Target, ribonuclease P protein component: MLPAANRMRRSDEFARTFRRGTRRGTRRLVVHAATTDAGEPPRVGFVVSKAVGGAVVRNRVKRRLRAVLMHRVTDLLPGTLVVVRALPPSANATSAELERDVDGSLTSLGLRAKVVPAR

Starting binder, a nanobody (VHH): QVQLQESGGGLVQPGGSLRLSCAASGFTFSKHQMNWVRQAPEKGLEWVSAISSDGSSSLYKDSVKGRFTVSRDNAKNTLYLQMNSLKPEDAAQYYCAKIDQTKEAIKVYRGQGTQVTVSS

Structure prediction before any mutation:
Amino acid sequence: MLPAANRMRRSDEFARTFRRGTRRGTRRLVVHAATTDAGEPPRVGFVVSKAVGGAVVRNRVKRRLRAVLMHRVTDLLPGTLVVVRALPPSANATSAELERDVDGSLTSLGLRAKVVPAR
Amino acid sequence: QVQLQESGGGLVQPGGSLRLSCAASGFTFSKHQMNWVRQAPEKGLEWVSAISSDGSSSLYKDSVKGRFTVSRDNAKNTLYLQMNSLKPEDAAQYYCAKIDQTKEAIKVYRGQGTQVTVSS
């Protein structure tokens, strides 16, 4: 389970991440990322629309994505906001497929804890 | 262009102290949060500390809280990390890091690092 300090709960954080964020996606999900000033831990949120399925399906997808992000949140730098938005094909995805989708999207966004030298 | 240069590493005994510095240029230092990260041999990068652009708030990895202090001098474009009560597990290459958001990605810049070795 994500620590409370890393959970995105406020609607304005979700809106800021969607409005000001950079995004990368697969057919099953889109990862949105934005930065804020430091002094705050990274925050992760999840959006699973009704188009994904009924409540049981949506809760299962959210639980799987939360489990994937729980092991990645320590790789995010402070001042980072991340929202994972599930798309309808995620309803039938395995945990391994969702993990690959999230990892690939985070890598494309530059959010895996790899640091490049200053140029 | 962004340039970051770390210094102040060295060899200390357990319980010793070191002060790391990071000289920044090529951007408006006072408008950006800054971070310290570290890397031990055969390990990935580990976040250590962050400080807000004006220095008014800071955050620490739990294992260093109370022992490390991050600070900045915006007039000198310099970031600092005071490390007290050093432990063998603190031994690593230390980097200061700057985060930029572009339309295409989040970019993280760092310098070449400075080595901290802790041995009895």

The site spans strands carrying target T22, R24 and A33 to T35, an acidic loop from T36 to P41, and nonpolar surfaces around L77, P78, L109 and L111. The nanobody's CDR1 and CDR2 loops face the acidic loop and target P78, while CDR3 lies along the strands. Numbering is sequential along each chain and follows no antibody scheme.

All structures and outcomes here are computed, so they are plausible predictions that no experiment has checked. Each trial modifies the parent sequence, meaning the best design up to that point.

## Trial 1: positions 33 and 50

The replacements are Q to H at position 33 and A to M at position 50. Binder Q33 hydrogen-bonds to the backbone of target T36 and rests against D37 and A38, while binder A50 touches target P78. The pair is predicted to be strongly deleterious. No reliable bound arrangement emerges; methionine may crowd the proline, but either replacement could be responsible.

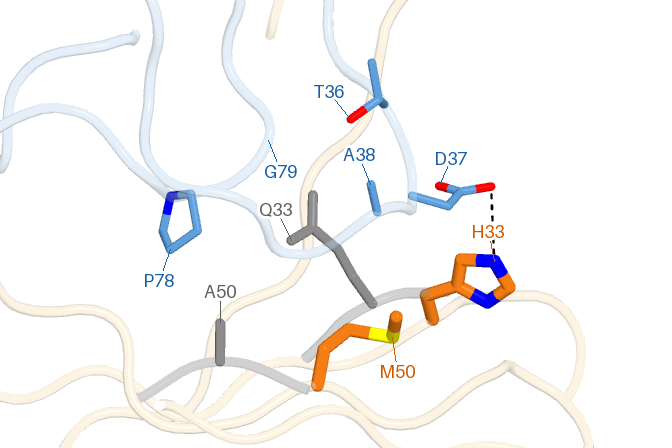
Q to H at position 33 and A to M at position 50, with old side chains gray, new ones orange, and target residues including D37 and P78 blue. Here and below, any dashes link polar atoms that lie close in one sampled model; some don't hold up in repeat predictions, and the text doesn't count them.

## Trial 2: positions 33 and 105

Q to V at position 33, facing the acidic loop, accompanies A to W at position 105, where alanine contacts target L109. Computed binding drops sharply. The complex is uncertain, though lost hydrogen bonding and tryptophan's bulk are both plausible causes.

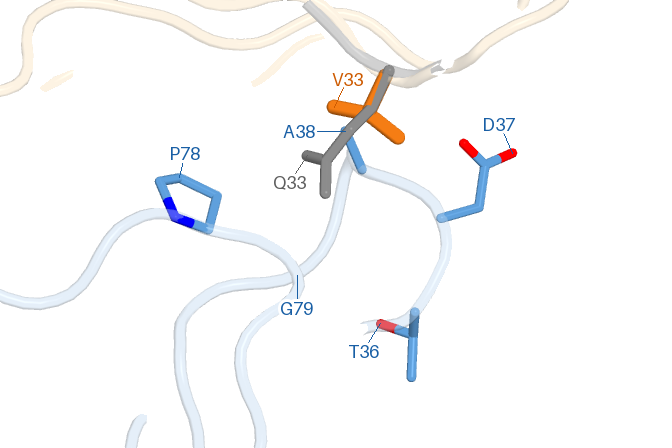
Q to V at position 33, overlaid on the parent's pose near target T36, D37 and A38.

## Trial 3: positions 102, 103 and 105

This trial combines T to S at position 102, K to T at position 103 and A to I at position 105. Binder T102 bonds to target T22 through its backbone, binder K103 grazes that threonine, and the alanine meets target L109. The predicted effect is strongly negative. Without a dependable structure, the cause stays open.

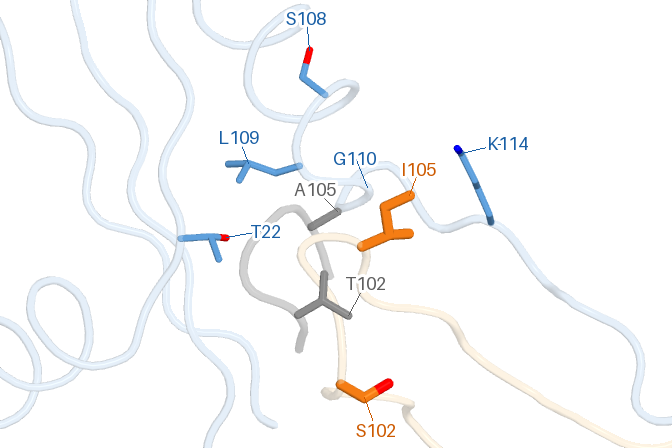
A to I at position 105 and T to S at position 102, near target T22 and L109.

## Trial 4: position 106

The sole replacement is I to T at position 106. Isoleucine nestles against target A33, T35 and L111, and its backbone pairs with that of target L109. The change is expected to hurt badly. The binder cannot be placed confidently, probably because a smaller, polar side chain fills this largely nonpolar patch poorly.

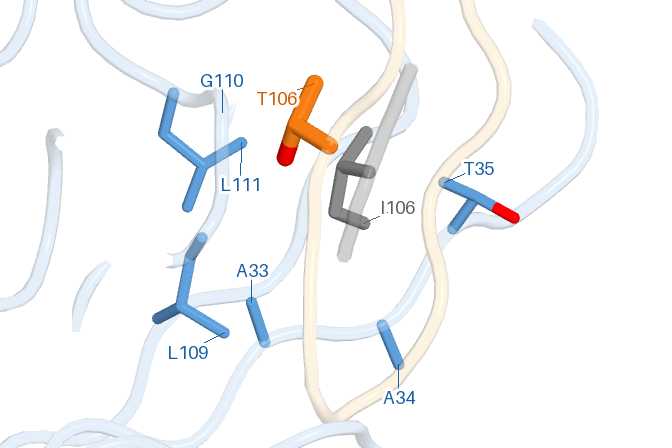
I to T at position 106, overlaid on the parent's pose near target A33, T35 and L111.

## Trial 5: position 105

A to G at position 105 removes the methyl group lying against target L109. Computed binding rises greatly, and this variant becomes the parent sequence.

Glycine only brushes target T22, R24 and L109. Elsewhere, binder Q33 trades its contacts with target T36 and A38 for hydrogen bonds to D37 and the P78 backbone, and binder S53 now pairs backbone to backbone with target D37. Glycine allows a closer approach and unusual backbone angles, so it may let CDR3 settle more comfortably.

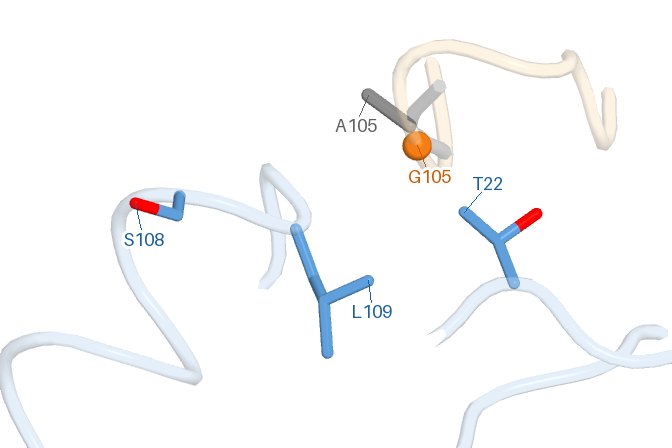
A to G at position 105, beside target T22, S108 and L109.

## Trial 6: positions 35, 105 and 106

The replacements are N to G at position 35, G to M at position 105 and I to L at position 106. The asparagine skims target P78, the glycine lies near target L109, and the isoleucine covers target A33, T35 and L111. Together they are predicted to be highly deleterious. No convincing complex forms, which fits a need for minimal bulk at binder position 105 without isolating it.

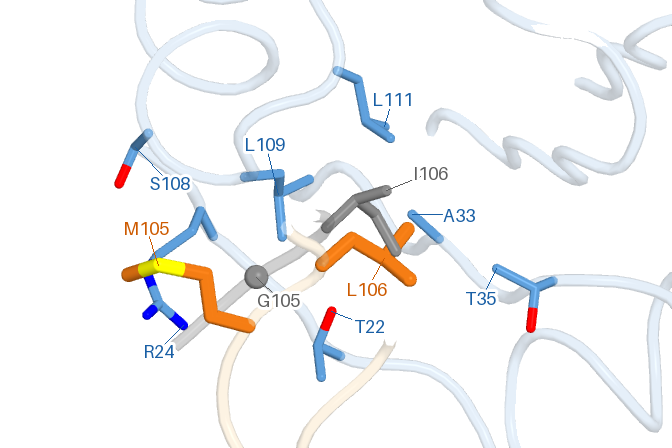
I to L at position 106 and G to M at position 105, near target A33, L109 and L111.

## Trial 7: position 101

Q to W at position 101 replaces a glutamine that hydrogen-bonds to the backbones of target R20 and T35 and leans on A34. Predicted binding falls steeply. The pose is unresolved, but a large, rigid ring probably cannot fit against the strands or reproduce the amide's bonds.

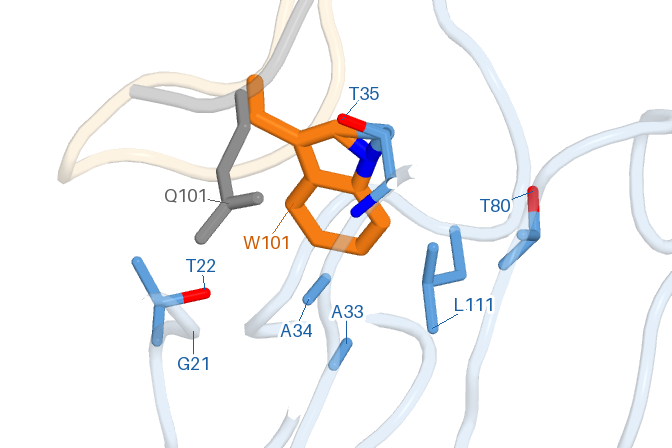
Q to W at position 101, near target T22, A34 and T35.

## Trial 8: positions 51 and 104

I to L at position 51 comes with E to Y at position 104. The isoleucine scarcely reaches target G39, and the glutamate's backbone bonds to target R24. The pair is predicted to be neutral and is not kept. Leucine makes no lasting contact and tyrosine preserves the backbone bond, suggesting that neither side chain contributes much.

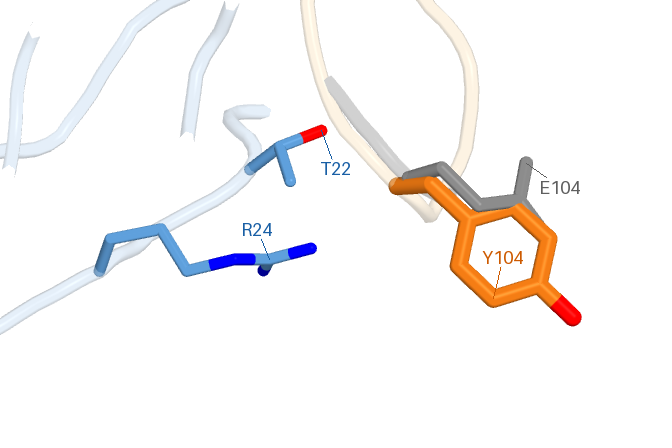
E to Y at position 104, beside target T22 and R24.

## Trial 9: positions 33 and 100

Here Q to I at position 33 joins D to Q at position 100. Binder Q33 contacts target D37 and hydrogen-bonds to the G39 and P78 backbones; binder D100 has no steady partner. The predicted effect is positive, and both enter the parent sequence.

Binder I33 keeps a backbone bond to target D37 and adds packing against P78 and G79, while binder Q100 grazes target T35. New hydrogen bonds link binder N35, S57 and Q101 to target P78, G39 and T22, respectively. Nonpolar contact with the proline is a plausible explanation, although neither replacement is tested alone.

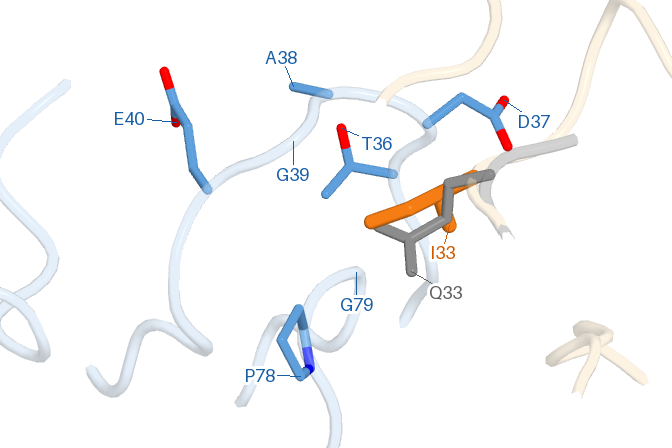
Q to I at position 33, among target D37, P78 and G79.

## Trial 10: positions 33 and 59

I to A at position 33 is paired with L to Y at position 59. Both old residues touch target P78, and the leucine also spans target G39 to P41. Computed binding goes down substantially. Neither new residue packs against the proline, and binder N35 and A50 lose their hold on it too, so weaker enclosure of target P78 may explain the result.

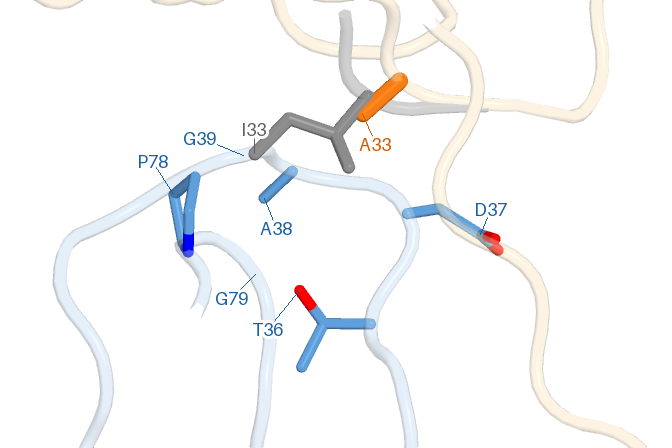
I to A at position 33, near target D37, A38 and P78.

## Trial 11: positions 35, 104 and 106

This trial makes N to D at position 35, E to D at position 104 and I to F at position 106. The old residues respectively bond to the target P78 backbone, bond to target R24, and cover target A33 to T35 and L111. The set is expected to hurt considerably.

Binder D104 and F106 retain their predecessors' contacts, but binder D35 loses its hydrogen bond, and target G39 and G79 lose contacts too. Aspartate normally cannot donate a hydrogen bond to a backbone carbonyl, a plausible cause, though phenylalanine's bulk may contribute.

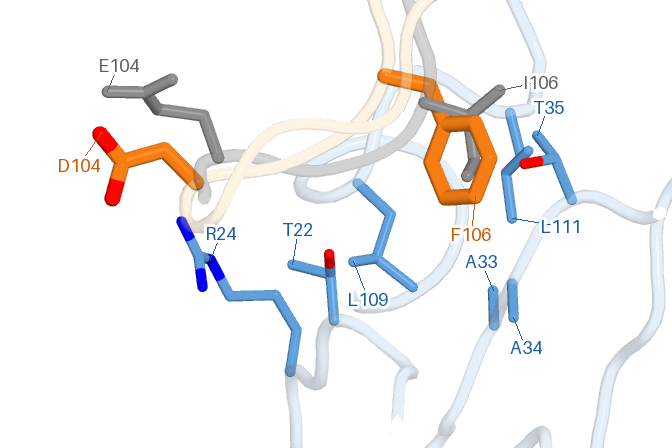
I to F at position 106 and E to D at position 104, near target R24, T35 and L111.

## Trial 12: positions 52 and 59

S to T at position 52 and L to Y at position 59 alter CDR2, where serine meets target A38 and leucine meets target G39 to P41 and P78. The predicted effect is severely negative, leaving no trustworthy pose. Tyrosine also features in trial 10, which casts suspicion on it without clearing threonine.

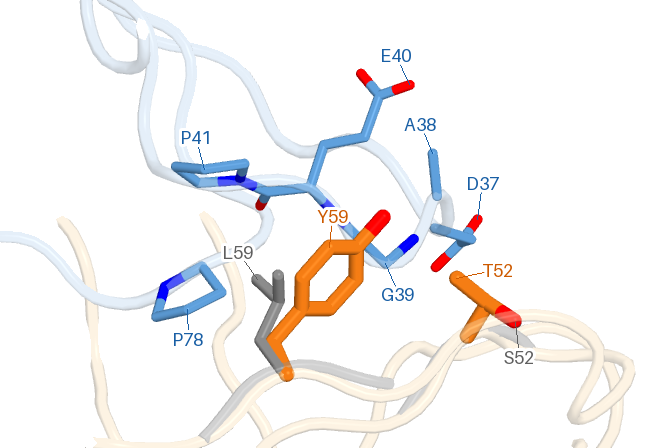
L to Y at position 59 and S to T at position 52, overlaid on the parent's pose near target A38, P41 and P78.

## Trial 13: positions 52, 59 and 103

The replacements are S to W at position 52, L to W at position 59 and K to Q at position 103. Serine and leucine line the target's acidic loop, while lysine lightly touches target T22 and R24. Modelled binding plunges. The new contacts cannot be established, but two tryptophans may overfill the space beside the loop.

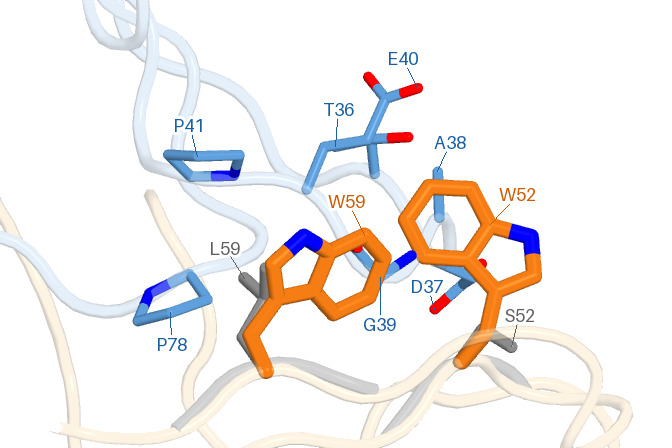
L to W at position 59 and S to W at position 52, overlaid on the parent's pose near target A38, E40 and P41.

## Trial 14: positions 33, 99 and 101

I to L at position 33, I to L at position 99 and Q to T at position 101 arrive together. Binder I33 touches target D37, P78 and G79; binder I99 touches target T35, L77 and G79; and binder Q101 hydrogen-bonds to target T22 and the A33 and T35 backbones. The combination is predicted to be beneficial and becomes the parent sequence.

Binder L33 keeps the same partners, and L99 retains target L77 and G79. Binder T101 rests on target G21 and T22 and bonds to both backbone and side chain of target T35, while binder K103 gains a backbone bond to target T22. A compact hydroxyl side chain may seat CDR3 better, but the leucines could share the credit.

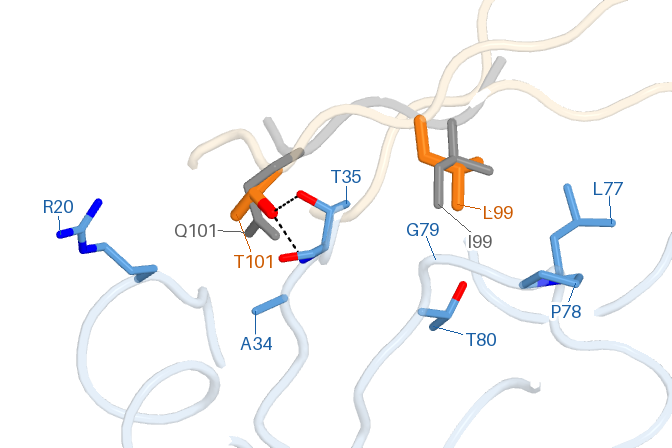
Q to T at position 101 and I to L at position 99, near target T35, L77 and G79.

## Trial 15: positions 33, 101 and 106

This variant carries L to A at position 33, T to Q at position 101 and I to F at position 106, whose old residues contact target P78, T35 and L111, respectively. It is predicted to be strongly deleterious.

Glutamine and phenylalanine both engage the target, but alanine reaches only target D37, and hydrogen bonds to the target P78 and G39 backbones disappear. As in trial 10, alanine may be too short; phenylalanine is again a possible contributor.

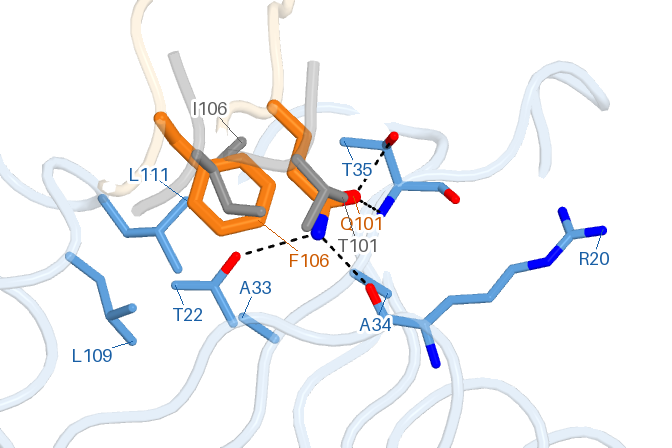
I to F at position 106 and T to Q at position 101, near target T22, T35 and L111.

## Trial 16: position 31

K to H at position 31 changes a lysine in glancing contact with target D37. Computed binding holds about level, and the parent sequence stands. Histidine makes equally faint contact, suggesting that a full positive charge here matters little.

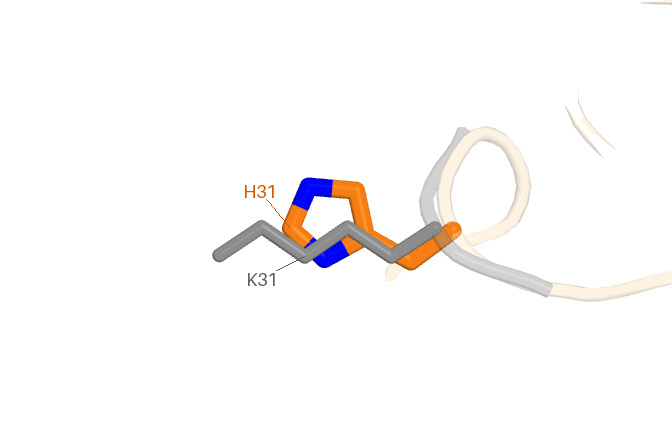
K to H at position 31, with no target residue near enough to draw.

## Trial 17: position 100

Q to E at position 100 adds negative charge where glutamine just reaches target T35. It is expected to make little difference, so glutamine stays. Glutamate also only skims that threonine, probably leaving its charge in solvent.

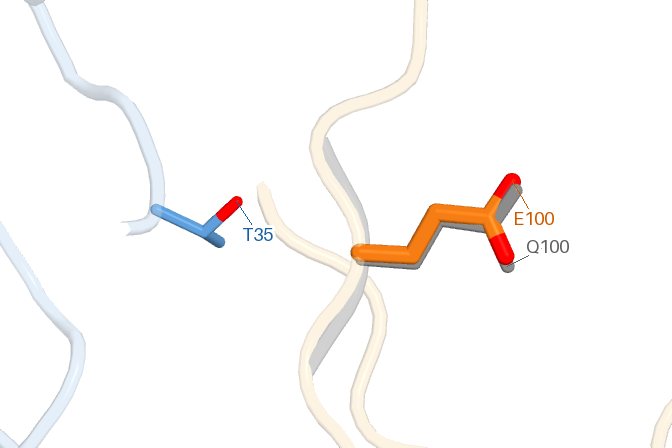
Q to E at position 100, beside target T35.

## Trial 18: positions 33, 99 and 100

L to Q at position 33 and L to I at position 99 accompany Q to E at position 100. The leucines together cover target L77 to G79, and binder Q100 brushes target T35. The predicted effect is negative.

Binder Q33 hydrogen-bonds to the target G39 and P78 backbones, while binder N35 and S57 lose their bonds there. Binder I99 exchanges target L77 for T35. Since the glutamate alone is neutral, losing one or both leucines is the likely cause.

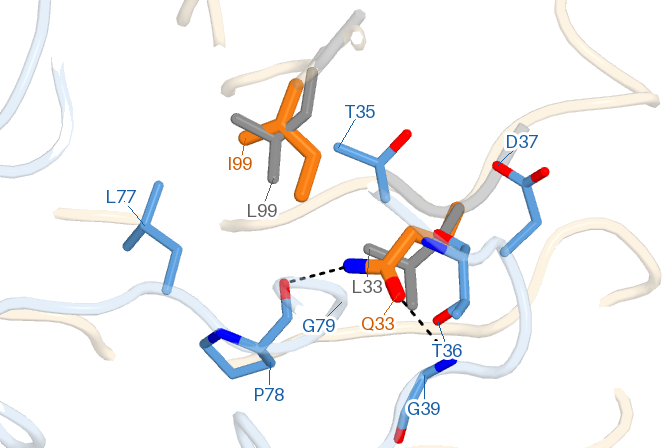
L to Q at position 33 and L to I at position 99, near target D37, L77 and P78.

## Trial 19: position 99

L to Y at position 99 enlarges a residue resting on target L77 and G79. Computed binding falls markedly. Tyrosine keeps both contacts and adds target T35, plus hydrogen bonds to the P78 and G79 backbones. However, binder L33 and N35 lose their bonds to target D37 and P78, suggesting that the ring gains its contacts by displacing its neighbors.

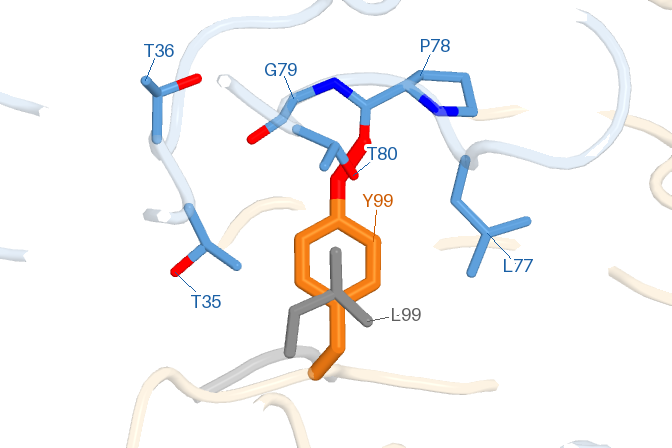
L to Y at position 99, among target T35, L77, P78 and G79.

## The best design and what the predictions favor

The best design overall comes from trial 14: QVQLQESGGGLVQPGGSLRLSCAASGFTFSKHLMNWVRQAPEKGLEWVSAISSDGSSSLYKDSVKGRFTVSRDNAKNTLYLQMNSLKPEDAAQYYCAKLQTTKEGIKVYRGQGTQVTVSS

It differs from the start by carrying L33, L99, Q100, T101 and G105. Its predicted binding is far better, and its interface is modelled with confidence.

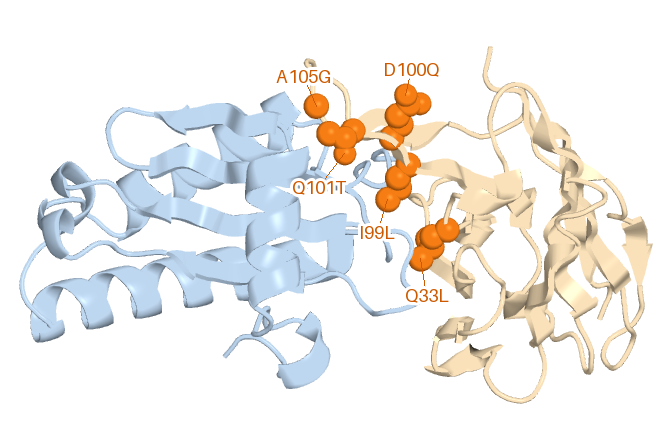
The whole final complex, with the target pale blue, the binder pale orange and side chains that differ from the start as orange spheres.

Around target L77 to G79, the predictions favor medium-sized aliphatic side chains: leucine or isoleucine at binder positions 33 and 99, and leucine at 59, supported by binder W47 and A50. Binder N35, S53 and S57 supply hydrogen bonds to the target's loop backbones. Most of these preferences are inferred from combined replacements.

Along the strands, they favor glycine at binder position 105, the only gain isolated by a single replacement, with isoleucine at 106 and a modest polar residue such as threonine at 101. Binder positions 102 to 104 bond through their backbones, and positions 31, 51, 100 and 104 tolerate some variation.

The predictions argue directly against tyrosine at binder position 99, tryptophan at 101 and threonine at 106. More tentatively, they disfavor alanine at 33, aspartate at 35, aromatic rings at 59 or 106, and added bulk at 50, 52 or 105.